Client: What surface does my minibinder cover on this putative pre-16S rRNA nuclease?

The target: MKMNSPGRILGIDYGTKRVGIAVSDPMQIIAQGISTLPNDGTLLKRIGDIISQMSVKEVVIGKPLKLDGKSGESADAVSNFAQRLRNTFHLKVIEWDERFTSTIAHRTQVELGIKKKARRNKENIDKLASQIILQSYLDSPRNS

The starting binder: DEDVDDARRLLALARELLRQLERKLERLRSPEKRRQYRDAMQGNAKQYEAVTDELAKFAEGNPELRRLVDRIREVLDIIFSIQ

Computed backbone of the complex, before any changes:
């Protein structure tokens, strides 16, 4: 294990049905989506198992803000869950702005021949979202 | 409409993945940090390939997503070719 490694960060894409999970390498350079968990009564235990098994030192959870920066109902649910994580695991939990993932996707490109129903694996989409969120945090000026 | 929302989400995620990979490529061009970033990228090569392959499955009938997937593959090829 690296002597001066800052440790792994866990990234979370919190959804009402499913929760995407990503983890960083110990040097906090690359985020990797690792799983998708059901959002049910087992969620905190499953997250705790990952925290322990991978020696997670910090958690980042995506916070979906509106374009004007104000919180909505989804952001409130994320903040409540973040507080549950802090109370349960006693780790630093960062609520990270993910407006780029919620904003641009809703706008303009969909009507151009997107009627196809090519979607097959929502769990892989959720994993990728958690990876993107965590990577955005790792790439922020705090790590430059 | 759930299929429309999923397509919107996939496009946004693919765009962001590409942007993040382009930033990694830029950092890999710095000799000072190159080994550290290369080692981390190599440890994730299979995961990047798997994610890209999953995105490609949804690109049928979606020219913009196909273009993004093609570009993501090009950037990954460059990243993994850097000594």
């Amino acid at each position: 294990m690296k002597m001066n490694s800052p440790g792994r960060i866990l990234g979370i894409d919190y959804g009402t049905k499913r929760v995407g999970i990503a983890v960083s390498d110990p040097m906090q350079i690359i985020a990797q989506g690792i799983s998708t968990l059901p959002n049910d009564g087992t969620l905190l235990k499953r997250i705790g198992d990952i925290i322990s098994q991978m020696s997670v030192k910090e958690v980042v959870i995506g916070k979906p803000l509106k374009l004007d920066g104000k919180s909505g109902e989804s952001a409130d649910a994320v903040s409540n869950f973040a507080q549950r994580l802090r109370n349960t695991f006693h780790l630093k939990v960062i609520e990270w702005d993910e407006r780029f993932t919620s904003t641009i996707a809703h706008r303009t490109q969909v009507e151009l021949g997107i009627k196809k129903k090519a979607r097959r694996n929502k769990e892989n989409i959720d994993k990728l979202a958690s990876q993107i969120i965590l990577q955005s945090y790792l790439d922020s000026p705090r790590n430059s | 409409d759930e299929d429309v929302d999923d397509a919107r989400r996939l496009l946004a995620l693919a765009r962001e993945l590409l942007r993040q990979l382009e930033r990694k490529l830029e950092r890999l061009r710095s000799p000072e940090k190159r080994r550290q970033y290369r080692d981390a990228m190599q440890g994730n090569a299979k995961q990047y390939e798997a994610v890209t392959d999953e995105l490609a499955k949804f690109a049928e009938g979606n020219p913009e997503l196909r273009r993004l997937v093609d570009r993501i593959r090009e950037v990954l090829d460059i990243i993994f070719s850097i000594q």

Consultant: Binder helix 1 lies along the target helix carrying I125, L128 and I132, while helix 2 reaches the target loop at I29 and I30. Every structure and effect here is a prediction, with no binding measurements behind it.

Client: The first mutant has E32->R and A40->G in helix 2. E32 has no steady contact, and A40 rests on target I29 and I30.

Consultant: It is predicted to bind more weakly. R32 finds no partner, G40 only grazes I30, and binder K24 loses its salt bridge to target D139. Either mutation could be responsible.

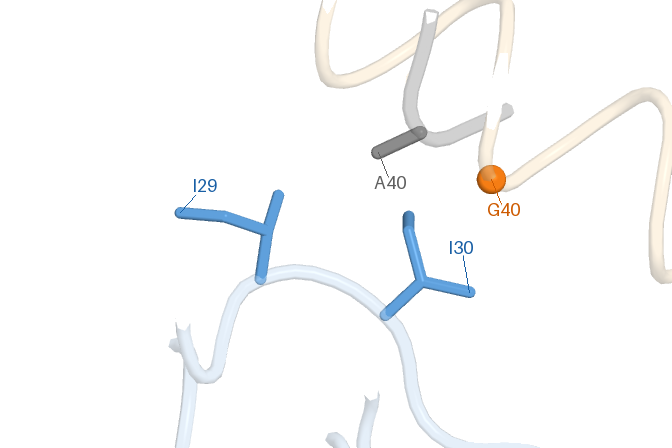
A40->G beside target I29 and I30, with the old side chain gray, the new one orange and target residues blue. Here and below, any dashes link polar atoms that lie close in one sampled model; the text follows the consensus of the predictions, so the two can differ.

Client: What about L21->F in helix 1, with R66->Q and R71->Q in helix 3? None has a steady target contact.

Consultant: Together they are predicted to be advantageous, and this becomes the current lead. The new residues make no steady contact either, and binder Y37 moves from target I29 to I30. The contacts don't explain the gain.

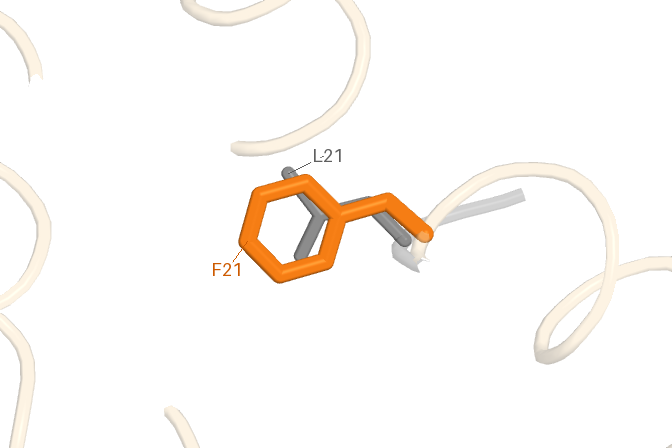
L21->F, with no target residue close enough to draw.

Client: Next are Q20->S, Y48->L and the loop mutation N62->F. Q20 hydrogen-bonds to target I132's backbone and packs against I132 and Q135. Y48 bonds to target A31's backbone, and N62 has no partner.

Consultant: Predicted binding is far weaker, with no reliable placement of the binder. Serine is probably too short for glutamine's bond, and leucine lacks tyrosine's hydroxyl.

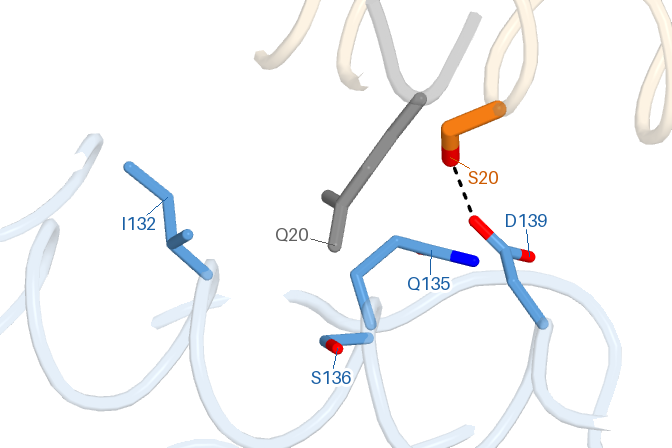
Q20->S near target I132, Q135, S136 and D139.

Client: And E16->D with L17->Q, in helix 1? E16 lies against target I104 and I132, and L17 against L128.

Consultant: These are predicted to be very damaging. D16 loses steady contact, Q17 bonds to I132's backbone, and the binder shifts, breaking its salt bridges to target K122. Shortening one side chain and making the other polar may undermine the hydrophobic packing.

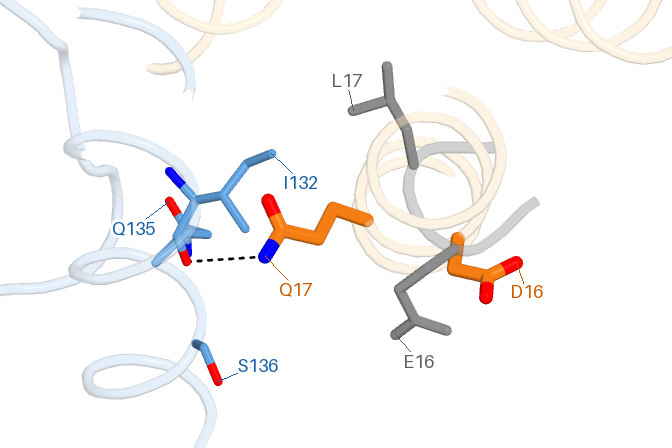
L17->Q and E16->D near target I132, Q135 and S136.

Client: Suppose we combine Y48->S, E54->S and the loop mutation E60->R. Y48 holds target A31's backbone, E54 brushes target N121 and N124, and E60 has no partner.

Consultant: That mutant is predicted to bind much more weakly. In a shifted pose, S48 only skims target L128, S54 bonds to N121, and R60 stays unpaired. Losing tyrosine's reach may again matter.

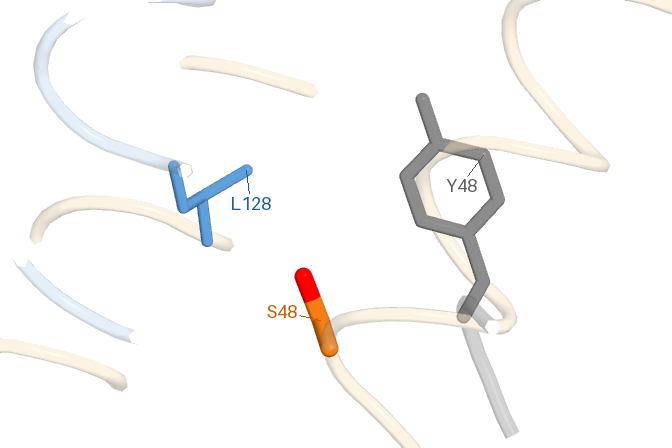
Y48->S beside target L128.

Client: How do L13->M and A40->E fare? L13 sits on target L128, A129 and I132, and A40 on the target's I29 and I30.

Consultant: The predicted damage is large. M13 adds target F100 and I125, but the binder shifts and E40 lands near target D25. Repulsion between those acids may outweigh the extra packing.

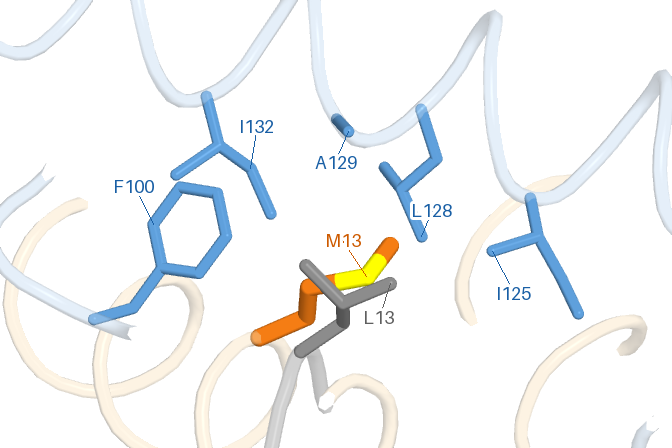
L13->M among target F100, I125, L128, A129 and I132.

Client: What of V4->L and L10->V, early in helix 1? V4 has no steady contact, and L10 touches target I125.

Consultant: They are predicted to be tolerated, with no real gain, so the current lead stays. L4 remains unpaired and V10 still reaches I125, suggesting a smaller hydrophobic residue suffices there.

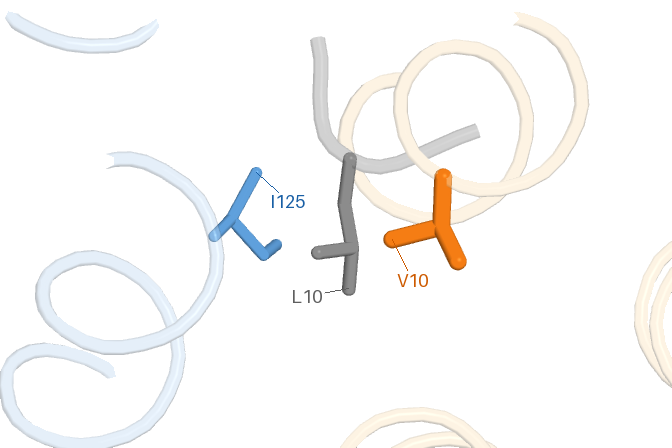
L10->V beside target I125.

Client: Take L11->D and K24->E, also in helix 1. L11 has no partner, while K24 forms a salt bridge with target D139.

Consultant: Much weaker binding is predicted. The pose moves, D11 meets target V110, and E24 has no steady contact. Reversing the charge facing D139 is a likely cost, as is placing an acid against valine.

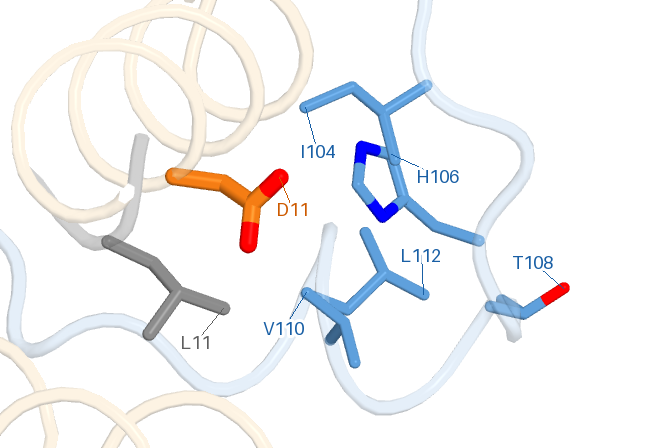
L11->D near target I104, H106, T108, V110 and L112.

Client: Now E16->R, with E54->K and L55->D in helix 2. E16 touches target I104 and I132, E54 brushes N121 and N124, and L55 has no steady contact.

Consultant: This mutant is predicted to bind more weakly. R16 gains a salt bridge to target E98 and D55 bonds to N121, but K54 sits near target R120. That repulsion may offset the new bonds.

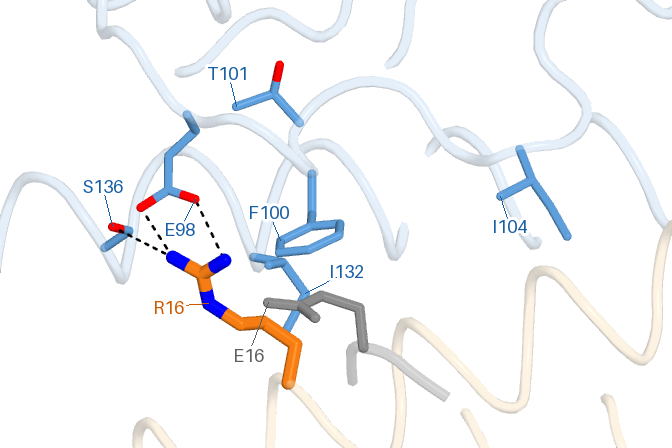
E16->R near target E98, F100, I104 and I132.

Client: What if A40->G comes with Q47->N? In helix 2, A40 rests on target I29 and I30, and Q47 on target Q32.

Consultant: The pair is predicted to bind more tightly and becomes the current lead, keeping the three earlier mutations. G40 grazes I30, and N47 grazes target L128. Binder K24 trades its salt bridge for packing against target D139, and binder Y37 gains a hydrogen bond to D139. Smaller side chains may let helix 2 settle differently, but A40->G also appeared in a weaker mutant, so it cannot take the credit alone.

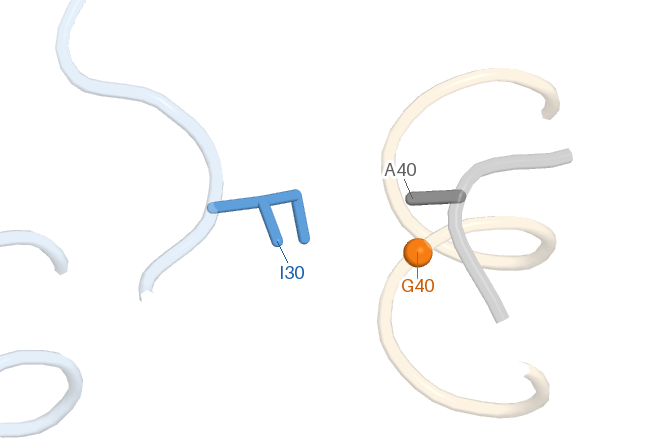
A40->G beside target I30.

Client: Consider E16->L, Y37->K and E54->Q. E16 lies on target F100 and I132. Y37, in helix 2, touches target I30 and bonds to D139, and E54 now pairs with target K117.

Consultant: They are predicted to be severely damaging, leaving no dependable pose. Losing both an aromatic anchor and a salt bridge could explain it.

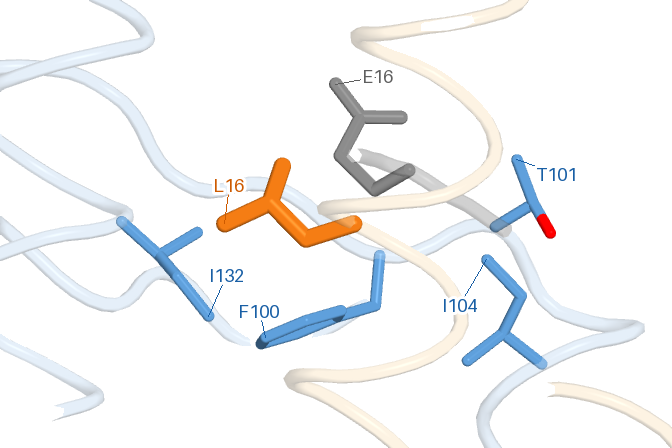
E16->L near target F100, T101, I104 and I132.

Client: And Y37->K with L10->F and L17->Y? Besides Y37's hold on target I30 and D139, L10 skims target L128 and L17 packs against I132.

Consultant: Predicted binding is far weaker, and the binder's position is uncertain. Two new rings may crowd helix 1, while lysine probably cannot replace tyrosine's flat packing surface.

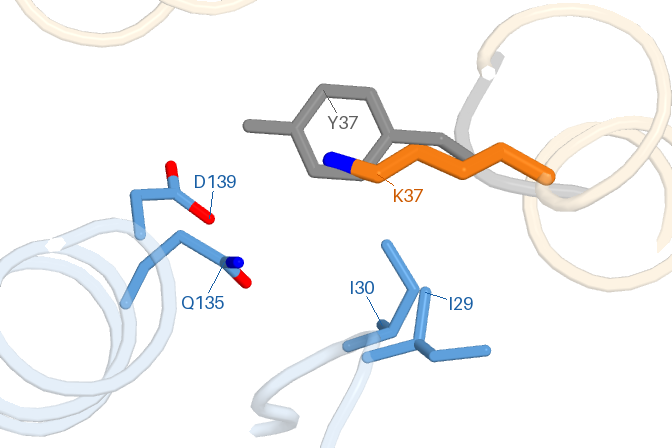
Y37->K near target I29, I30, Q135 and D139, overlaid on the earlier pose.

Client: How about K24->R and E54->Q? K24 lies against target D139, and E54 pairs with target K117.

Consultant: This mutant is predicted to bind much more weakly. R24 forms a salt bridge with D139 and bonds to target I29's backbone, but the pose shifts and binder Y37 loses its D139 bond. Neutral Q54 rests on target N121. The new bonds apparently fail to repay those lost.

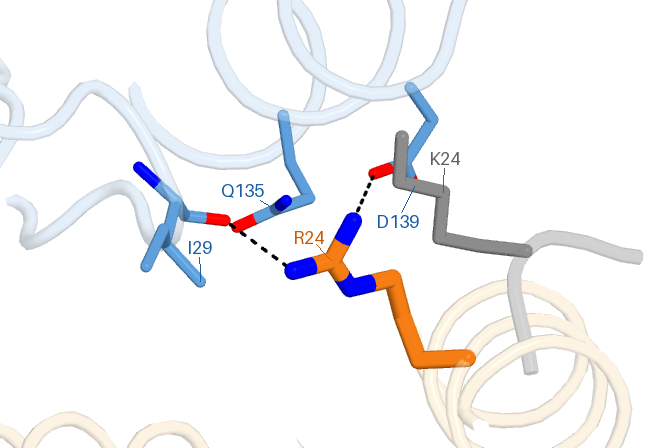
K24->R near target I29, Q135 and D139.

Client: Next come E2->K, L10->F and V51->M. E2, at the start of helix 1, touches the like-charged target E111. L10 skims target L128, and V51 in helix 2 sits on N124 and I125.

Consultant: The prediction is heavy damage. With the binder shifted, K2 meets another like charge, target K17. F10 packs against I125 and L128, while M51 only brushes L128. The larger side chains may displace both helices.

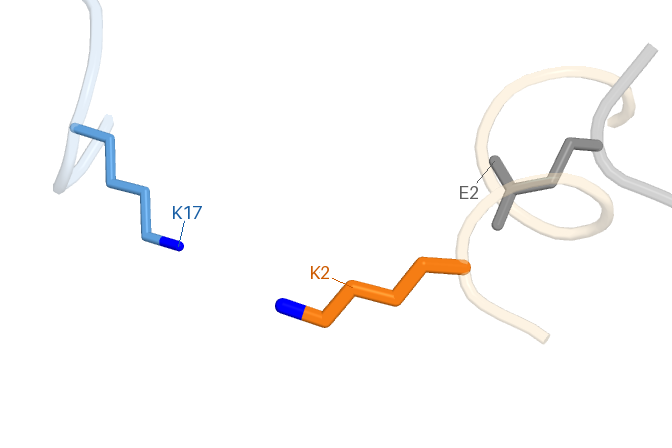
E2->K beside target K17.

Client: What about K24->E, with M41->N and K57->M in helix 2? K24 touches target D139, M41 lies on I30 and Q135, and K57 sits near the like-charged target K117.

Consultant: Far weaker binding is predicted, with no trustworthy pose. An acid facing D139 and lost hydrophobic cover on I30 probably outweigh any relief near K117.

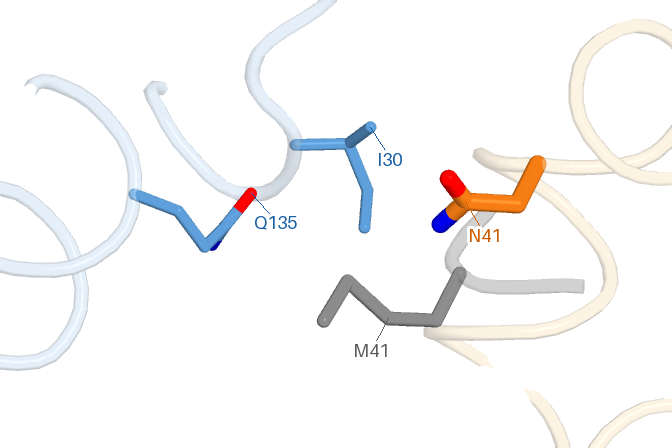
M41->N near target I30 and Q135, overlaid on the earlier pose.

Client: And E2->F with Q36->H? E2 touches target E111, and Q36 in helix 2 grazes target D25, I29 and I30.

Consultant: Predicted binding is essentially unchanged, so neither is kept. F2 packs against target N121 and I125, and H36 bonds to D25 and touches I29. These peripheral contacts seem to add little.

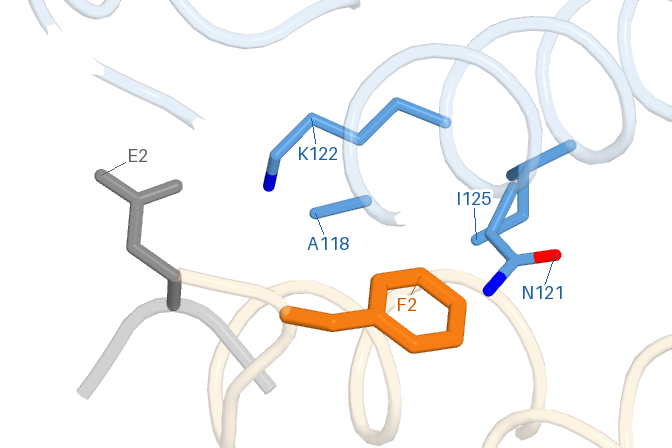
E2->F near target A118, N121, K122 and I125.

Client: Which design comes out best?

Consultant: The one carrying L21->F, A40->G, Q47->N, R66->Q and R71->Q, which is predicted to bind much more tightly than the start, with a confidently modelled interface.

Its sequence: DEDVDDARRLLALARELLRQFERKLERLRSPEKRRQYRDGMQGNAKNYEAVTDELAKFAEGNPELQRLVDQIREVLDIIFSIQ

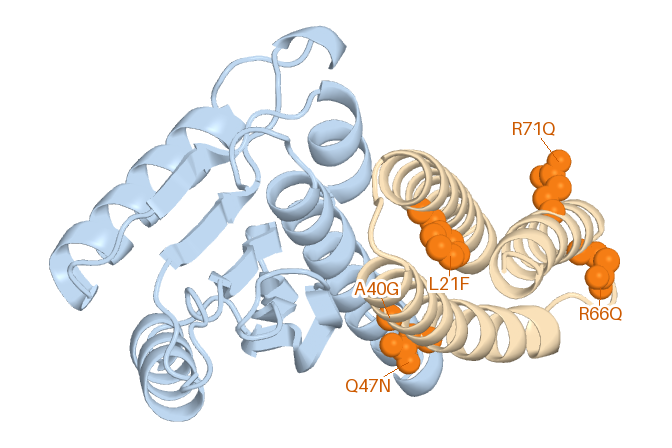
The final complex, with the target pale blue, the binder pale orange and the changed side chains as orange spheres.

Client: So what does this target want?

Consultant: The predictions favor hydrophobic binder residues L13, L17 and V51 along target I125, L128 and I132, with E16 reaching target F100 and I132. Binder Y37 and M41 cover target I30, and Y37 and K24 meet D139. Long polar side chains supply hydrogen bonds, binder Q20 to I132's backbone and Y48 to target Q131. Binder D6, R9 and E54 pair with target K122, D126 and K117.

They favor small residues at binder positions 40 and 47 together. They disfavor acids at 24 or 40, phenylalanine at 10, and giving up Y37, Y48 or the charge at 54. Since every mutant combines changes, these single-position preferences remain inferences.